Substitutions in a nanobody designed against an ester cyclase

The starting design was a 116-residue nanobody modelled against an ester cyclase, or possibly one domain of it, from the bacterial PVC group.

Target: MSEANKALVRRYYAEAMGDLSGIGQLVTNTFVDHHMPPDLPPGPEGVRRFFKDVLGGIFSGLKIEIEFMLAEGDKVDCHFVVTVKHIGDFGDIKARGNVIHLPAISTFRIENGKLAEAWEIYDKDSLLQQMRA

Starting nanobody: QVQLQESGGGLVQPGGSLRLSCAASGDTSLIIIVGWYRQSPGKQRELVATIVNGRGANHVYSVKGRFTISRENAKNAWYLQMNSLKPEDTGVYYCHASDLFGGGSWGQGTQVTVSS

In silico complex, binder last:
């Protein structure tokens, strides 16, 4: 069960780096990531809009490299590094093509073989500093 | 701090149209997404439509093909065009704007009443 739950998280991030066509098989229809904008719909559509429209408006070349995962019960904790290129203006920060490397931690709750809930933690100040560099 | 002000609500007959406006002021530079919500009598507030800033694309939760969300680029304003209105569309309509990091602000709402 722990290995199946970890595999589900790996597939989620593989979809995030791709076209998200398979995301409906990975997340529940009520899926919520508590650190995405709340104005997104729940479930697969919210995930698609987040990666394609929200992140895709600011960043390109999304690469996610998982460092390690821990699994217990219905939870998976995932330590990873995000690499993106800054291509869209964000507030007063003009895009200059900077490559950003951002360590992050996500936690997922699995329900009936799908991702049901997520939480994220990362260094916002580091992100903004790299965007301004 | 972002302040949002809705306008354009009112009383309309079934089949009519209204255009709601959400005007933003204050520190608006980090707004990335705006949603329109409604709260019908006796119900919880529900998302109706959403649009992502900075993409130039409209992304709308279809209300049976009757509602369209849009942005006025020059005015820091967002609109909800509501056509073919029905009595069940009656409620208080709110806009909500949020940044990339999930922080956000609500407007105070505007009443839409659809009745004969």
């Amino acid at each position: 069960m722990s290995e199946a739950n970890k595999a589900l998280v790996r597939r989620y991030y593989a979809e995030a780096m791709g076209d998200l066509s398979g995301i409906g098989q990975l997340v529940t229809n009520t899926f919520v990531d508590h650190h995405m904008p709340p104005d997104l719909p729940p479930g697969p559509e919210g995930v698609r809009r987040f990666f394609k429209d929200v992140l895709g408006g600011i960043f390109s070349g999304l690469k996610i490299e998982i460092e390690f995962m821990l699994a217990e019960g219905d939870k998976v904790d995932c330590h990873f590094v995000v690499t993106v290129k800054h291509i869209g203006d964000f507030g007063d920060i003009k895009a200059r093509g900077n490559v950003i490397h951002l360590p992050a931690i996500s936690t997922f709750r699995i329900e009936n073989g799908k991702l049901a809930e997520a939480w994220e933690i990362y260094d916002k100040d580091s992100l903004l500093q790299q965007m301004r560099a | 701090q972002v302040q949002l002000q809705e306008s354009g609500g009112g009383l309309v007959q079934p089949g009519g149209s209204l255009r709601l406006s959400c005007a933003a002021s204050g520190d608006t530079s980090l707004i990335i997404i705006v949603g329109w919500y409604r709260q019908s009598p006796g119900k919880q507030r529900e998302l109706v439509a959403t649009i992502v800033n900075g993409r130039g694309a409209n992304h709308v939760y279809s209300v049976k093909g009757r509602f369209t969300i849009s942005r006025e680029n020059a005015k820091n304003a967002w609109y909800l065009q509501m056509n073919s209105l029905k009595p069940e569309d009656t409620g208080v309509y709110y806009c909500h704007a949020s940044d990339l990091f999930g922080g956000g602000s609500w407007g105070q709402g505007t009443q839409v009443t659809v009745s004969s």

Residues were numbered sequentially, not by an antibody scheme. The binder's Ile33, Tyr37, His96 and Ser98 gathered around the target's Pro37–Pro41 loop. CDR2 lay along the target helix bearing Arg49 and Asp53, while CDR1 and CDR3 met at target Phe90.

All structures and substitution effects came from computational prediction rather than measurement. Each mutant was built on, and compared with, the best design so far, called the template. Below, substituted residues are the binder's and their contact partners the target's.

1. S29D and I33F altered CDR1, where Ser29 shared a backbone hydrogen bond with Gly91 and Ile33 rested on Pro37, Asp39 and Leu40. Relative to the template, the mutant was predicted to bind far worse. No reliable complex emerged; a phenyl ring may have crowded the target loop.

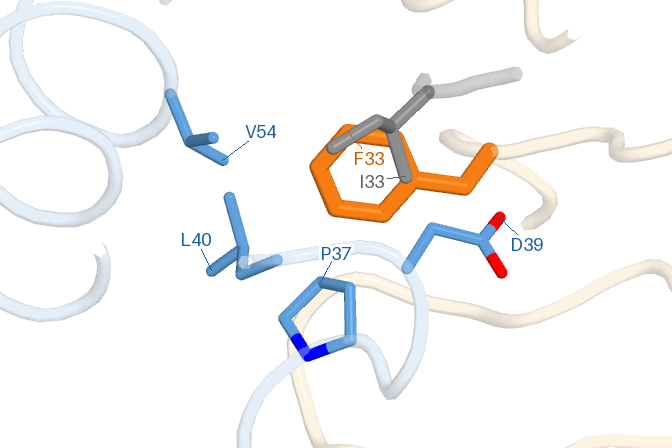
I33F near target Pro37, Asp39, Leu40 and Val54, with the old side chain gray, the new orange and target residues blue. Dashes in these pictures mark polar contacts in a single prediction; only those that persist from model to model count as bonds in the text.

2. S29T, G35E and H96N replaced the Gly91 partner, a glycine grazing Asp39 and a histidine hydrogen-bonded to Asp39. Together they pushed predicted binding sharply downward. The binder could not be placed reliably, perhaps because Glu35 brought negative charge near Asp39.

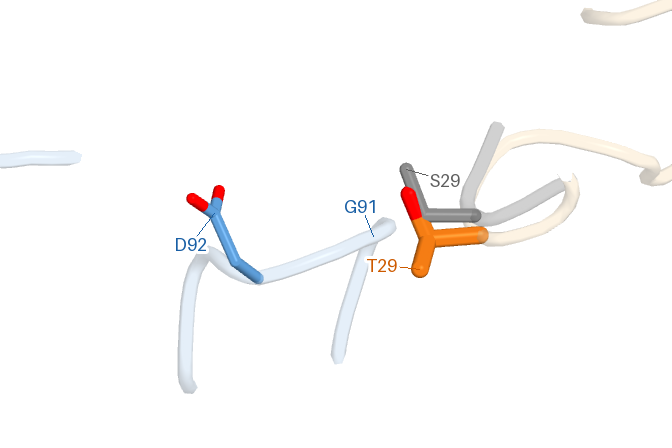
S29T, overlaid on the template's pose, near target Gly91 and Asp92.

3. H96F, A97S and L100V changed CDR3, where His96 bonded to Asp39, Ala97 brushed it and Leu100 lay against Phe90. Following these substitutions, the modelled complex was much less stable. The binder shifted, Val100 moved to Val54, and Ser97 found no lasting partner. Phe96 touched Pro38 and Asp39, but both it and binder Tyr37 lacked the former hydrogen bonds to Asp39, a plausible cost.

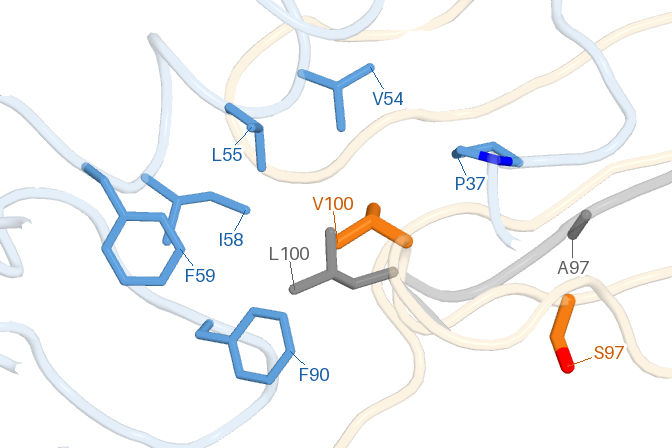
L100V and A97S with target Pro37, Val54, Ile58 and Phe90.

4. V52H, R55T and H96D replaced a valine against Asp53 and Val54, an arginine along Asp53, Gly56 and Gly57, and the histidine at Asp39. Their predicted effect was to weaken binding. In a shifted pose, His52 bonded to Asp39, while Thr55 and Asp96 were disengaged. Lost helix contacts and repulsion from Asp39 may both have contributed.

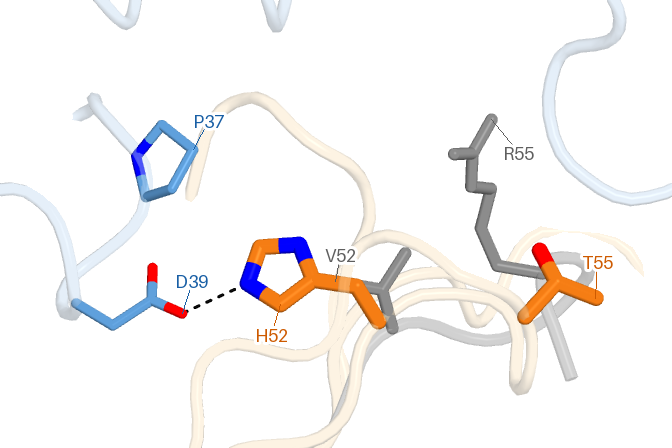
V52H and R55T with target Pro37 and Asp39, the template overlaid on the mutant's pose.

5. R55T and S98L removed the side chains hydrogen-bonded to the target's Gly56 backbone and Asp39, respectively. This mutant's computed binding was far weaker than the template's. No dependable pose was found. Threonine probably lacked arginine's reach, and leucine's side chain could not hydrogen-bond.

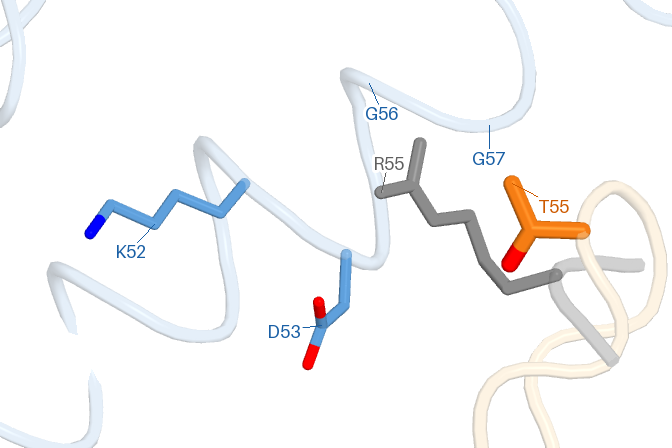
R55T near target Lys52, Asp53, Gly56 and Gly57.

6. R55D and S98M replaced the same helix and Asp39 contacts. With these applied, expected binding was greatly reduced, and the pose was again uncertain. Aspartate may have been repelled by target Asp53, while methionine put bulk where a small hydroxyl had served.

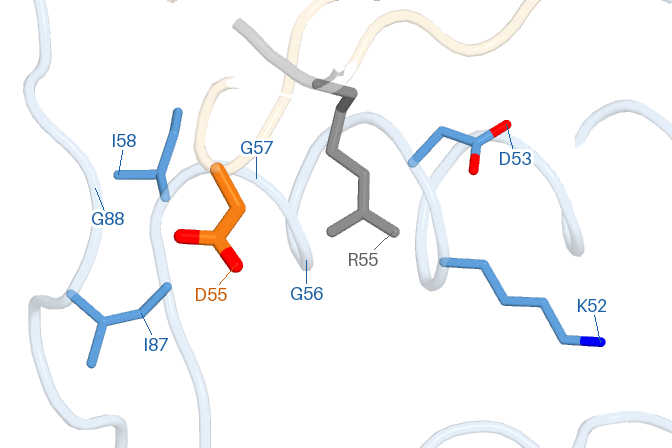
R55D, overlaid on the template's pose, near target Lys52, Asp53, Gly56 and Gly57.

7. H96R and L100F changed an Asp39 partner and a Phe90 partner. The mutant was predicted to bind about as well as the template, which was retained. Arg96 touched Pro38, and Phe100 spread across Phe50, Val54, Leu55 and Phe90. Wider hydrophobic contact may have offset the lost hydrogen bond.

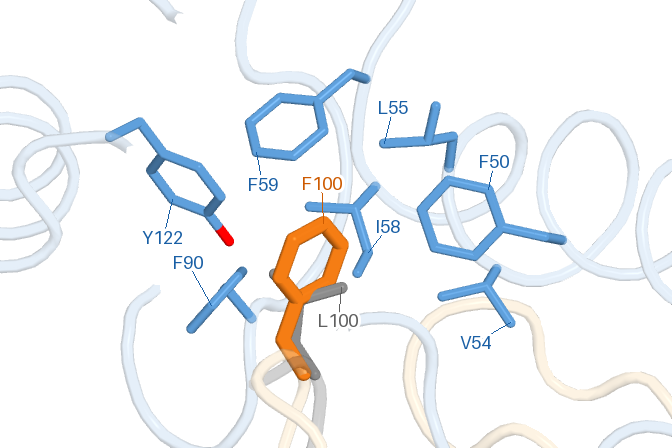
L100F among target Phe50, Val54, Leu55 and Phe90.

8. I32L and N58Y replaced a CDR1 residue against Ile58 and a CDR2 residue with no consistent contact. Together they pushed predicted binding upward, and this mutant became the template. Leu32 stayed on Ile58, while Tyr58 covered Pro41, Glu45 and Arg49, and the backbone of binder Ala57 bonded to Arg49. The ring's added surface was a plausible explanation, although neither substitution was tested alone.

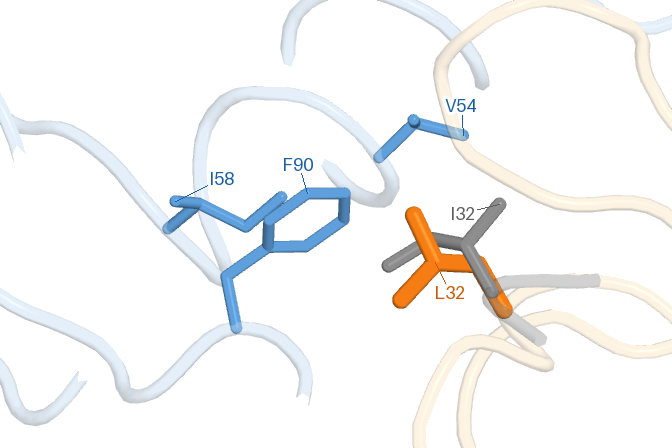
I32L with target Val54, Ile58 and Phe90.

9. I33N, H96Y and G102Y altered an isoleucine now touching Val54 as well as the loop, the histidine at Asp39, and a glycine skimming Pro37 and Pro38. The complex was then computed to be much less stable, with no trustworthy pose. Lost hydrophobic contact and crowding by two tyrosines were possible causes.

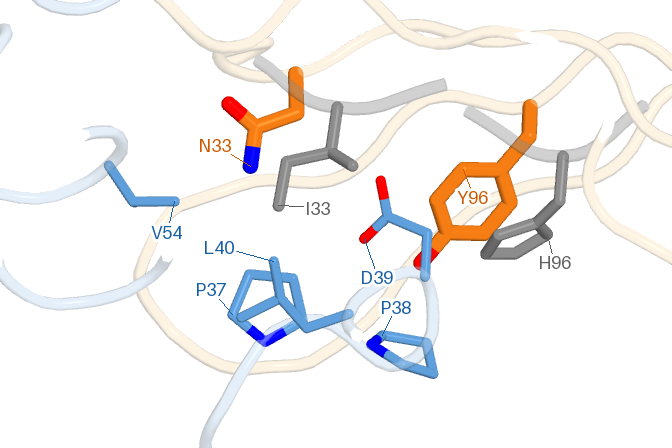
I33N and H96Y near target Pro37, Pro38, Asp39 and Leu40.

10. S98T, L100I and F101V changed CDR3. Ser98 had contacted Pro38 and Asp39, Leu100 Ile58 and Phe90, and Phe101 a pocket of Phe90, Tyr122, Lys124, Leu127 and Leu128. Their predicted effect was to weaken binding greatly. Thr98 kept the Asp39 bond and Ile100 added Met131, but Val101 reached only Lys124, suggesting that the vacated pocket was costly.

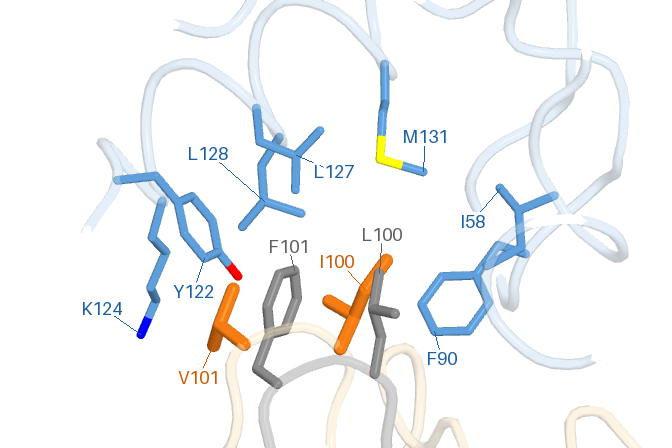
L100I and F101V with target Ile58, Phe90, Lys124 and Met131.

11. I33P, F101L and G102V replaced the isoleucine on the loop, the ring in the pocket and the glycine beside Pro38. Modelled binding was far weaker than the template's. Pro33 lost Leu40 and Val54, Leu101 lost Tyr122 and Leu127, and Val102 made no persistent contact. Both hydrophobic sites appeared underfilled.

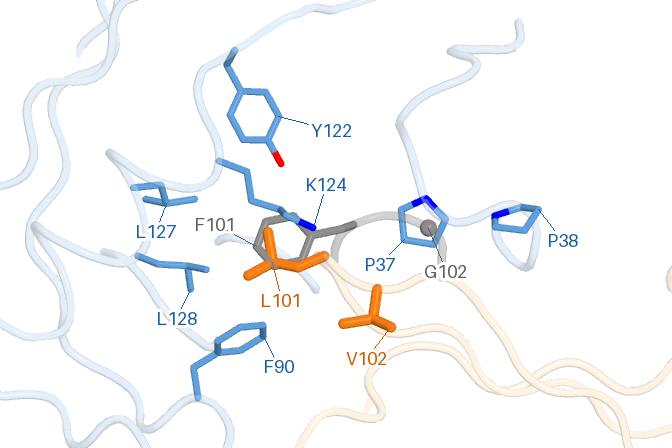
F101L and G102V with target Pro38, Phe90, Tyr122 and Leu127.

12. S98R and L100I replaced the serine at Asp39 and the leucine spanning Ile58 and Phe90. With these applied, expected binding was reduced. Arg98 formed a salt bridge with Asp39, but binder Tyr37 lost its bond to that residue and Ile100 lost Ile58. The new charge pair apparently did not repay the disturbance around it.

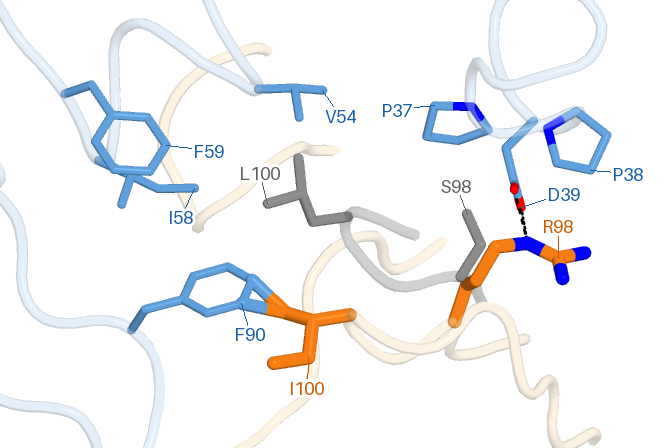
L100I and S98R with target Asp39, Ile58 and Phe90.

13. I33R, S98N and L100I changed two contacts with the Asp39 loop and one with Ile58 and Phe90. Relative to the template, the mutant was predicted to bind far worse. Its placement was unresolved; despite nearby Asp39, arginine may have suited the largely hydrophobic site of Ile33 poorly.

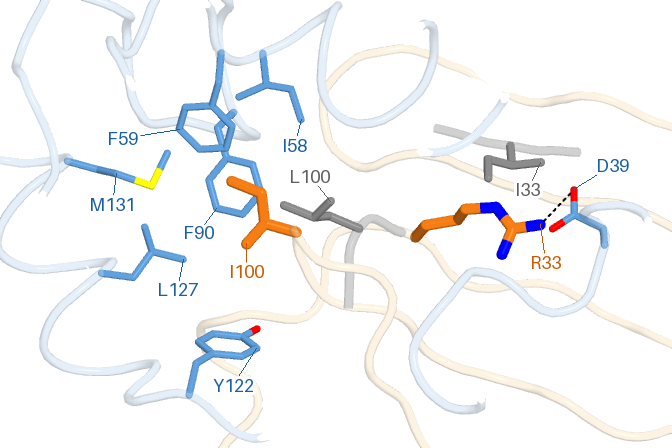
L100I and I33R near target Asp39, Ile58 and Phe90.

14. S98K and F101K put lysines in place of the serine at Asp39 and the ring in the pocket. They pushed computed binding steeply downward, leaving no credible pose. Lys101 would probably have faced nonpolar side chains and the like charge of target Lys124.

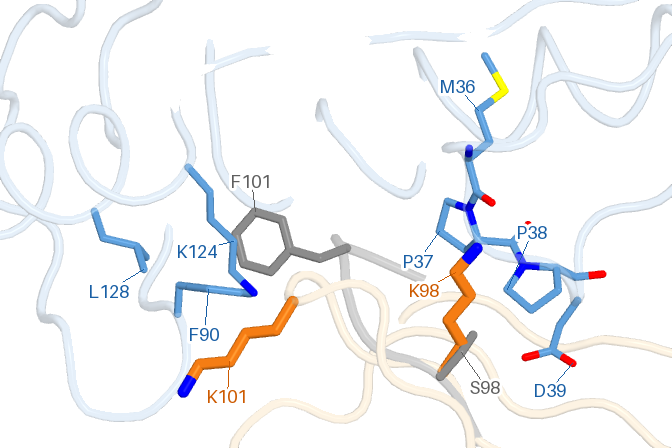
F101K and S98K, overlaid on the template's pose, near target Asp39, Phe90 and Lys124.

15. T50H and L100M replaced a CDR2 threonine bonded to the Asp39 backbone and the leucine on Ile58 and Phe90. Following these substitutions, the modelled complex was much less stable. His50 only grazed the target, and Met100 traded Ile58 for Leu127. Binder Ala57 lost its Arg49 bond and Tyr58 left Pro41, suggesting that histidine had unseated CDR2.

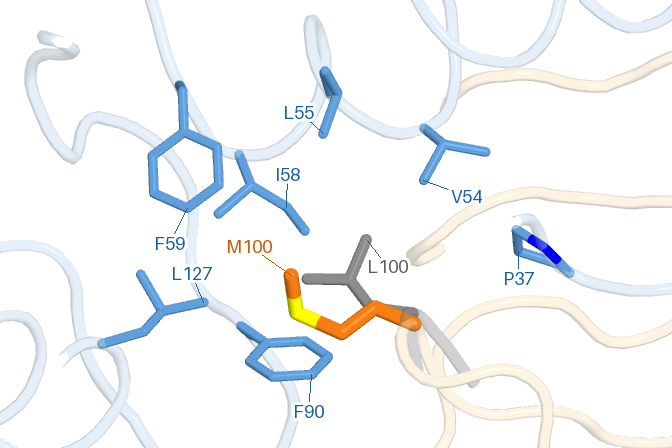
L100M with target Ile58, Phe90 and Leu127.

16. G56N and S98R altered a CDR2 glycine whose backbone bonded to Arg49 and the serine at Asp39. Their predicted effect was to weaken binding severely, and no convincing pose remained. Arginine may again have disturbed the Asp39 site, and the CDR2 turn may have needed glycine's flexibility.

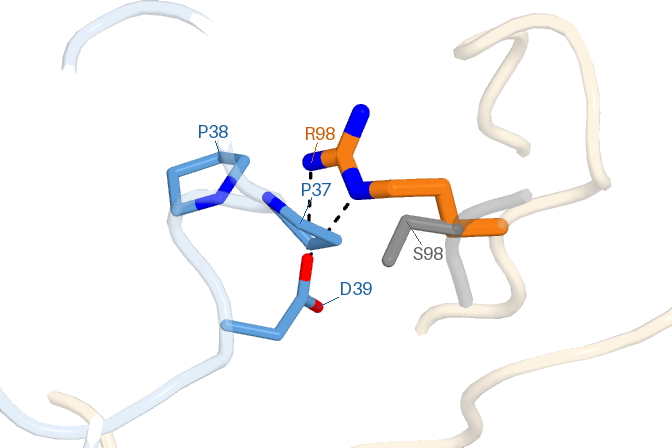
S98R near target Pro37, Pro38 and Asp39.

17. L30R, V52I and A57T replaced a leucine on Phe90, a valine on Asp53 and Val54, and an alanine backbone-bonded to Arg49. Computed binding was stronger than the template's, and all three were kept. Arg30 held Phe90 and formed a salt bridge with Asp92, despite lying near the like-charged Arg132. Ile52 additionally reached Arg49, and Thr57 preserved the backbone bond. Adding contacts while keeping the old ones at these positions probably helped, though the individual contributions were not separated.

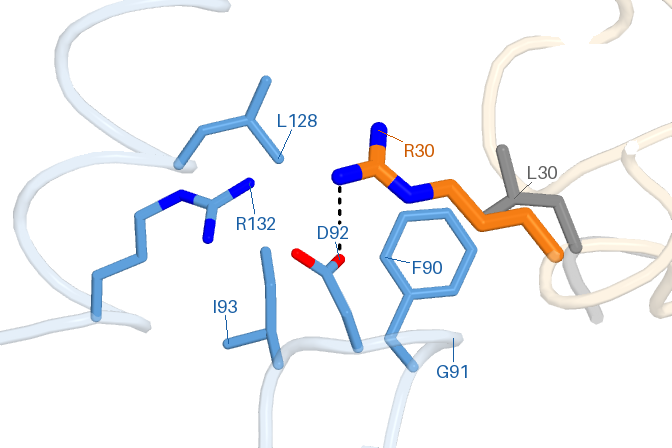
L30R with target Phe90, Asp92 and Arg132.

Mutant 17 was the best design overall. It carried L30R, I32L, V52I, A57T and N58Y, had a confidently modelled interface, and was predicted to bind far better than the starting nanobody.

Final nanobody: QVQLQESGGGLVQPGGSLRLSCAASGDTSRILIVGWYRQSPGKQRELVATIINGRGTYHVYSVKGRFTISRENAKNAWYLQMNSLKPEDTGVYYCHASDLFGGGSWGQGTQVTVSS

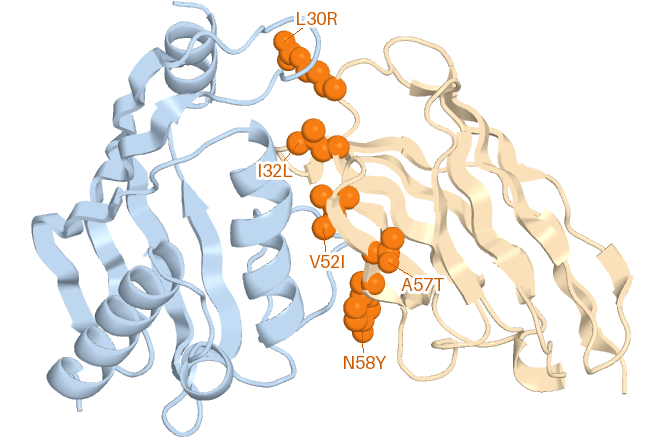
The final complex, with the target pale blue, the binder pale orange and side chains differing from the start as orange spheres.

Because substitutions were always combined, preferences at single positions remained inferences. Around target Asp39, the predictions favored hydrogen bonding from binder Tyr37, Thr50, His96 and a small Ser98, with hydrophobic Ile33 alongside. On the target's Ile58–Phe90 surface and adjoining pocket, they favored binder Leu32, Leu100 (or possibly phenylalanine) and an aromatic Phe101. Along the target helix, they favored aliphatic Ile52 and long, basic Arg55. At the edges, the preferred designs laid Tyr58 over target Pro41 and Arg49 and paired Arg30 with target Asp92.

The predictions disfavored larger residues at binder position 98, even cationic ones, and acidic side chains near target Asp39 or Asp53. They also disfavored every mutant that replaced binder Ile33, Arg55 or Phe101.